# Side-chain choices for an antibody Fv against a DUF3572 protein

The surface this Fv covers is mostly helical, mixing small and hydrophobic side chains with charged ones and taking in a few loop residues. It belongs to a DUF3572 domain-containing protein from Hyphomicrobiales, and the sequence here may be just one domain of that protein.

Target: MTKGPKNPQEVAEFVAIQALSFLASDPERLGLFLTESGIGPQTLRTAAADPKFLAGVLDFIVRDDATVKAFADASQLTPQAVANAREVLEPRWE

Starting Fv: VH: QVQLVQSGAEVKKPGASVKVSCKASGYTFTVHGIHWVRQAPGQGLEWMGYIITSSGEAKYNEKFRGKATMTSDTSASTAYMELSSLRSDDTAVYYCARLEVILLGYLYWGQGTTVTVSS VL: DIVMTQSPSTLSASVGDRVTITCKASQDVLSRLAWYQQKPGKAPKLLISDASTLLSGVPSRFSGSGSGTEFTLTISSLQPDDFATYFCQQTLELPLTFGQGTKLEIK

All the structures and outcomes below are computed predictions about the interface, not measurements. Numbering runs sequentially along each chain instead of following an antibody scheme. Antibody residues are marked VH or VL, and residues without a chain label are the target's. Each mutant is compared with its parent, the best design up to that point.

## The VH loops over the target's helices

With VH V31T, in CDR-H1, the Fv is expected to be a much weaker binder. The parent's valine rests against target Q18, S21 and S75, and its backbone hydrogen-bonds to that of F22. The mutant cannot be placed reliably on the target. Threonine has nearly the shape of valine, so the likely cost is putting a hydroxyl where a methyl was packed.

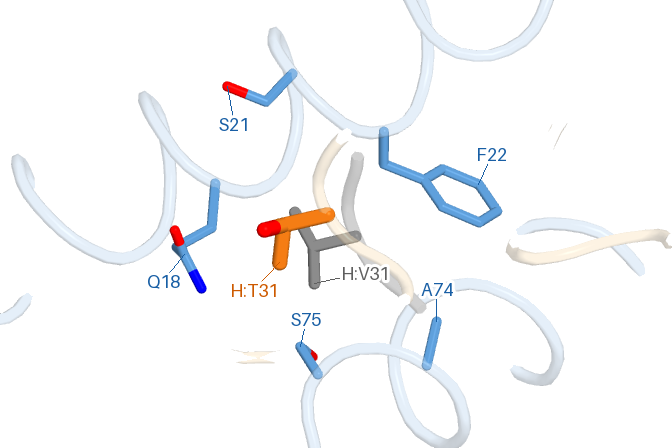
VH V31T is overlaid on the parent's pose near Q18, S21, F22 and S75, with the old side chain gray, the new one orange and target residues blue. The close-ups each come from a single predicted structure, whose polar contacts are dashed; the text counts only contacts that most of the models share.

VH I52L, in CDR-H2, is also predicted to bind far more weakly. Isoleucine lies against target S25 and D26, where a helix gives way to a loop, whereas the leucine mutant has no trustworthy bound structure. The two side chains are equal in size and similarly hydrophobic, which suggests that the position of the branch matters.

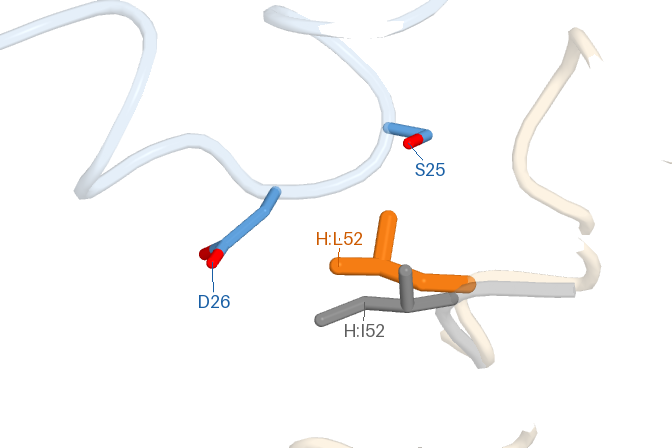
VH I52L is overlaid on the parent's pose beside target S25 and D26.

At the same position, VH I52R gives another design expected to be a much weaker binder. No dependable pose shows what replaces the contacts with S25 and D26. Arginine might seem a natural partner for the acidic D26 and E28, but taken with the leucine result, the site appears to favor isoleucine's compact shape.

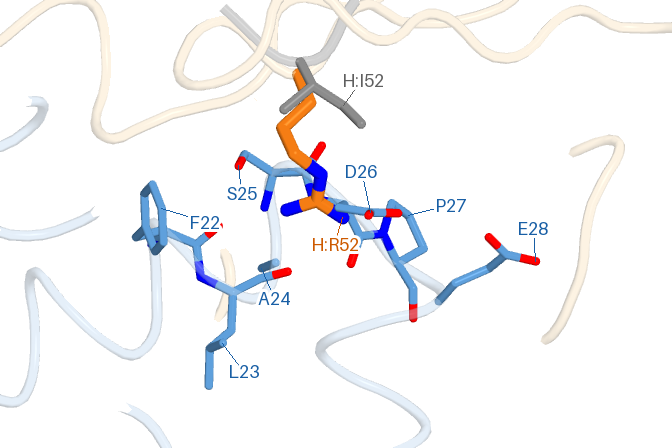
VH I52R is superimposed on the parent's pose along target residues F22 to E28.

The CDR-H3 change VH V101G sharply weakens predicted binding. Valine sits on a helical patch made of target L20, S21 and A24, and with glycine the binding mode becomes uncertain. Removing the side chain probably leaves that patch uncovered, and it may also make the loop floppier.

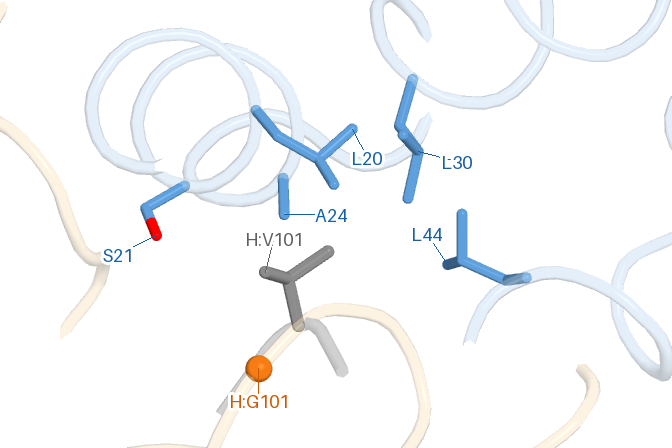
VH V101G is shown on the parent's pose with target L20, S21, A24, L30 and L44.

Back in CDR-H1, VH T28I is expected to be a stronger binder, and it becomes the parent. Threonine only grazes target A74 and S75, while isoleucine settles against S75 and Q76. The larger nonpolar side chain plausibly covers this helix end better, since even polar residues offer carbon atoms to pack against. The gain comes despite VL R32 losing its packing with P41 and Q42.

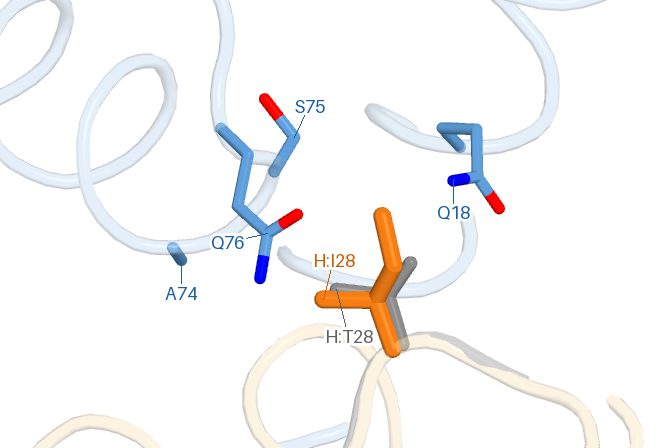
VH T28I is shown with target Q18, A74, S75 and Q76.

## CDR-L2, CDR-H1 and CDR-H3

VL D50W, in CDR-L2, makes for a much weaker binder in the predictions. The aspartate, which forms a salt bridge with target R45 in the starting model, lies against T43 in this parent. Tryptophan contacts L44 instead, and VH L104 loses its own contact with that residue. The bulky ring may be displacing useful CDR-H3 packing.

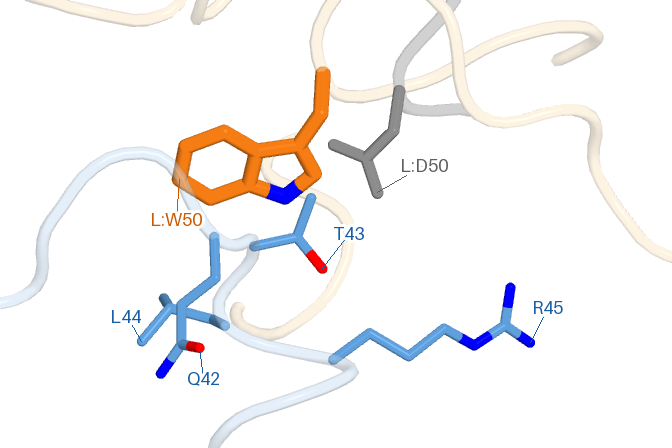
VL D50W appears beside target Q42, T43, L44 and R45.

The CDR-H1 mutant VH T30I is expected to be a far weaker binder. Threonine both touches target A74 and hydrogen-bonds to its backbone, and the isoleucine version yields no reliable complex. Isoleucine keeps the branched shape but lacks the hydroxyl, so loss of that hydrogen bond is a reasonable explanation. The same swap that helps at VH position 28 is costly just two residues along.

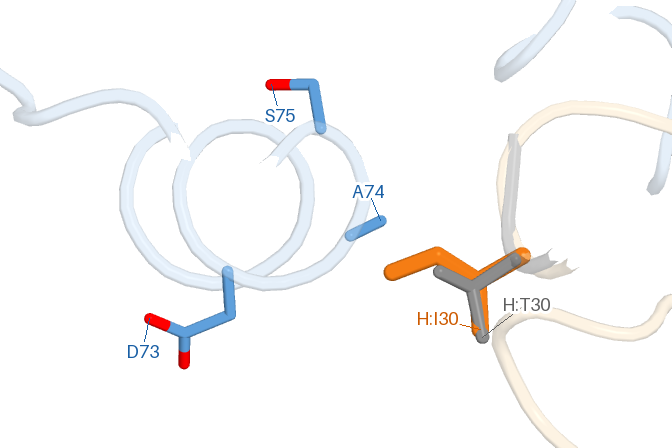
VH T30I is overlaid on the parent's pose next to target D73, A74 and S75.

VH V101G, now on the parent carrying VH I28, is again predicted to be a much weaker binder. Here valine reaches target L30 as well as L20, S21 and A24, and the glycine mutant's placement is once more unresolved. Better packing in CDR-H1 apparently cannot make up for emptying this site.

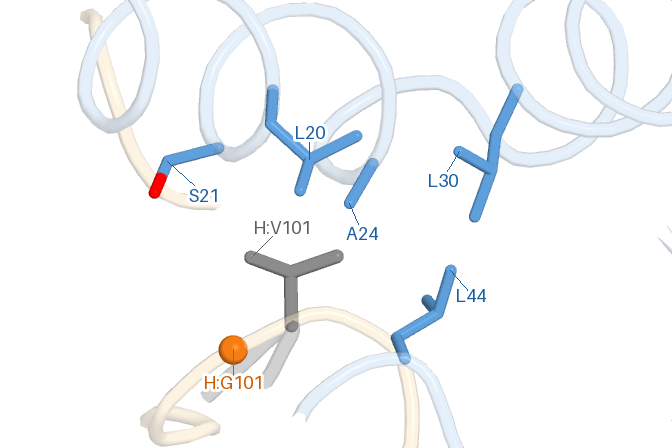
VH V101G is laid over this parent's pose among target L20, S21, A24 and L30.

Predicted binding also falls steeply with VH T30Y. The parent's threonine hydrogen-bonds to the A74 backbone, while the tyrosine mutant has no convincing pose. Tyrosine does have a hydroxyl, but at the far end of a large ring. Both changes at this position fit a need for a hydrogen-bond donor on a short side chain.

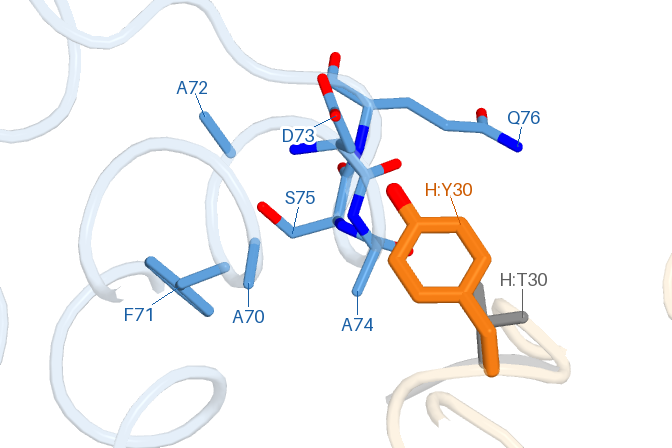
VH T30Y is superimposed on the parent's pose along target residues A70 to Q76.

With VH I102L, in CDR-H3, the Fv is expected to be a stronger binder, and the change is carried forward. Isoleucine leans on target R45, whereas leucine reaches the hydrophobic I17 and L44. Moving the branch outward seems to give the side chain better-matched neighbors. Elsewhere, VL L94 picks up a contact with P27.

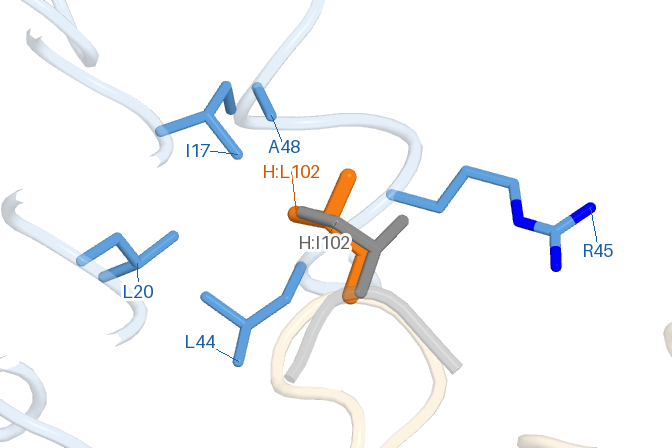
VH I102L is shown among target I17, L20, L44, R45 and A48.

## Around the target's P41 loop and across to CDR-H1

VL R32V, in CDR-L1, is expected to be a weaker binder than its parent. Arginine only brushes target Q42, while valine packs against both P41 and Q42, and contacts also appear between VH I52 and S25 and between VH L104 and P41. However, target D26 loses its hydrogen bond from VH Y50 and its salt bridge with VH K59, and VH L102 leaves I17. Those distant losses may outweigh the closer local fit.

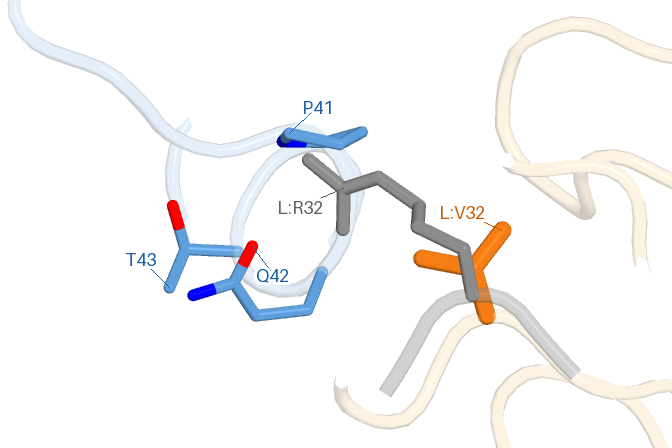
VL R32V is shown next to target P41, Q42 and T43.

The CDR-H3 change VH L104S produces a far weaker predicted binder. Leucine lies against target L44, but serine finds no lasting contact. Although VH I52 gains S25, the salt bridge from VH K59 to D26 disappears, as does the packing of VH V101 with L30 and VL L94 with P27. This leucine probably supplies hydrophobic contact and helps seat the surrounding loops.

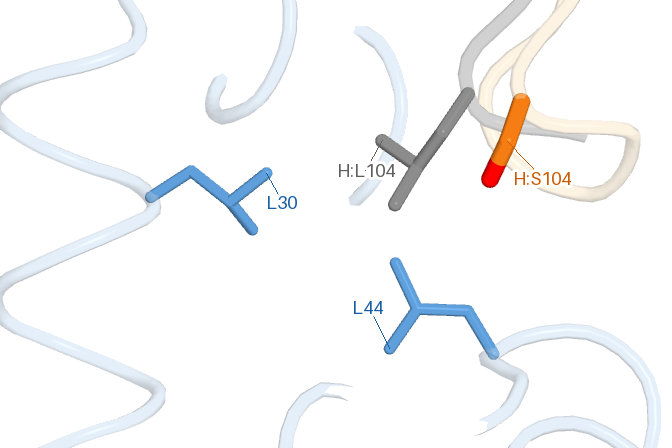
VH L104S appears with target L30 and L44.

Combining VH V31L with VH Y106F leaves expected binding about the same, so neither is kept. The parent's valine touches target Q18 and S75 and makes a backbone hydrogen bond with F22. Leucine extends the packing to F22, F71 and A74, but that bond is gone, and VH I28 loses Q76 while VH L102 loses I17. Neither aromatic residue at VH position 106 steadily touches the target. Gains and losses may cancel, though the effects of the two changes cannot be separated.

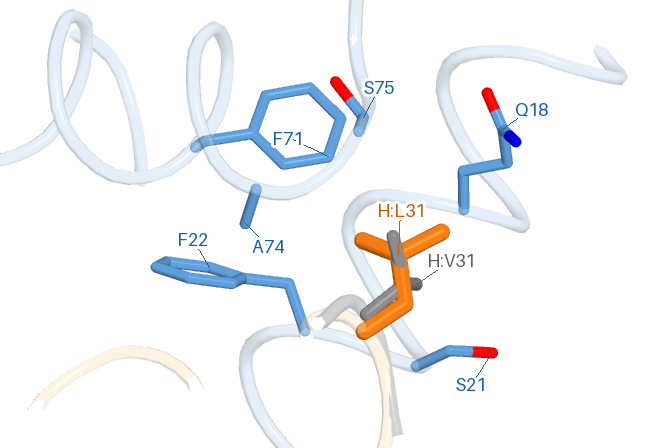
VH V31L is shown amid target Q18, S21, F22, F71, A74 and S75.

The mutant pairing VL R32V with VL L96W is expected to be a stronger binder, and both changes enter the parent. Valine again replaces a glancing contact with packing against target P41 and Q42. In CDR-L3, tryptophan reaches P27, where leucine has no consistent target contact. VH L104 and VL L30 both gain P41 and VH I52 gains S25, while VL D50 loses T43.

Since VL R32V alone lowers predicted binding on the same parent, the tryptophan makes the difference in this pairing, plausibly because an aromatic face suits a proline ring. VL L96W is not tested alone, so whether it needs the valine is unknown.

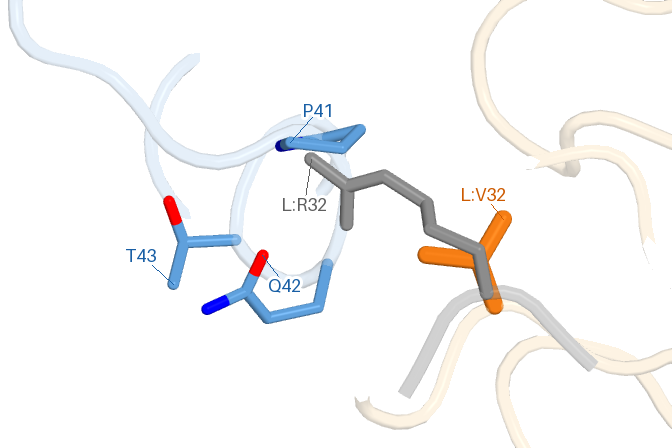
VL R32V is shown in the double mutant with target P41, Q42 and T43.

## The CDR-H1 and CDR-L2 flanks

VH I28Y together with VL T53S is expected to bind about as well as the parent, which stays in place. Tyrosine covers target S75 and Q76 as isoleucine does, and serine, like threonine, only skims R45. VH V31 gains packing with F22 and A74, and VH S54 with F22, while VH I52 loses S25. Both positions seem to have some latitude, at least in this combination.

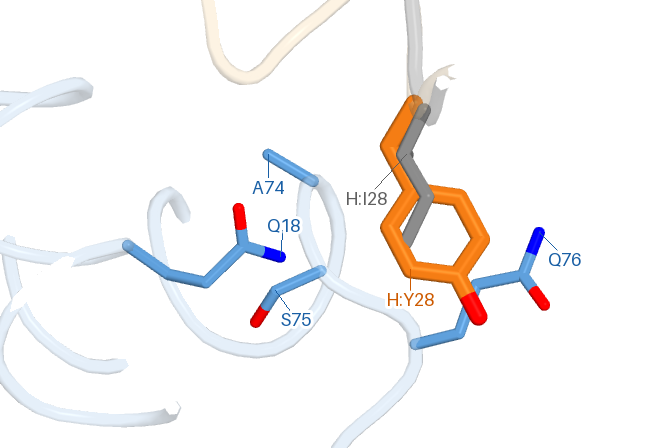
VH I28Y appears beside target Q18, A74, S75 and Q76.

VL D50N is predicted to be a comparable binder and is not carried forward. Aspartate hardly reaches target Q42 in this parent, whereas asparagine packs against it and hydrogen-bonds to its backbone. VH L102 also gains R45. The contacts do not explain why these additions bring no benefit, but the negative charge appears dispensable here.

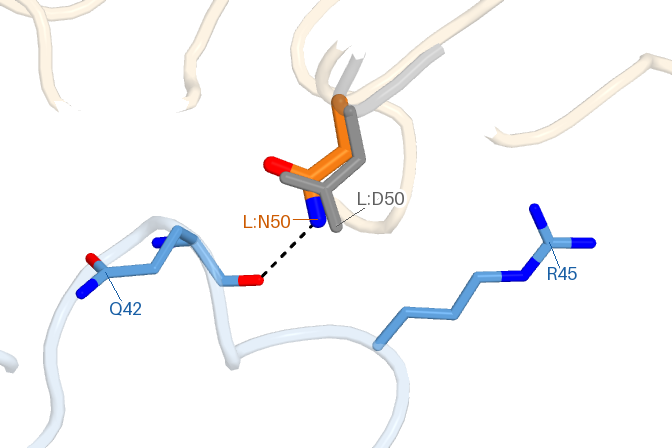
VL D50N is shown with target Q42 and R45.

## The interface as a whole

The best design of the series carries VH T28I, VH I102L, VL R32V and VL L96W. It is expected to be a much stronger binder than the starting Fv, and its interface is modelled with confidence.

Final Fv: VH: QVQLVQSGAEVKKPGASVKVSCKASGYIFTVHGIHWVRQAPGQGLEWMGYIITSSGEAKYNEKFRGKATMTSDTSASTAYMELSSLRSDDTAVYYCARLEVLLLGYLYWGQGTTVTVSS VL: DIVMTQSPSTLSASVGDRVTITCKASQDVLSVLAWYQQKPGKAPKLLISDASTLLSGVPSRFSGSGSGTEFTLTISSLQPDDFATYFCQQTLELPWTFGQGTKLEIK

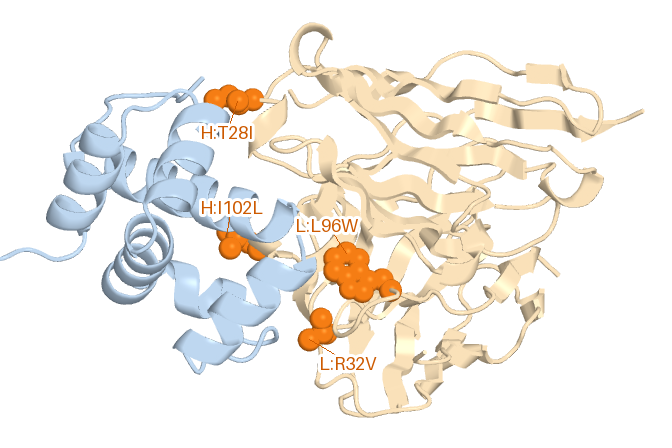
The whole final complex is shown with the target pale blue, the Fv pale orange and the side chains that differ from the start as orange spheres.

Against this target, the predictions favor well-fitted aliphatic side chains in CDR-H3: VH V101 over L20, S21, A24 and L30, VH L102 against I17, and VH L104 against P41 and L44. In CDR-H1 they favor a sizeable side chain such as VH I28 over S75 and Q76, the short hydroxyl-bearing VH T30 for the A74 backbone, and a nonpolar residue at VH position 31.

Along target S25 to E28, the preferred arrangement combines shape with polar pairing. VH I52 supplies compact packing, VH Y50 hydrogen-bonds to D26, VH K59 forms salt bridges with D26 and E28, and VL L94 and VL W96 lie against P27. Nonpolar VL side chains cover the P41 loop, although VL V32 is favored only alongside VL W96.

The predictions argue against stripping down the hydrophobic side chains at VH positions 101 and 104, adding polarity at VH position 31, or putting a bulky ring at VL position 50. They also favor leaving VH T30 and VH I52 alone, since even replacements of similar size are expected to weaken binding greatly.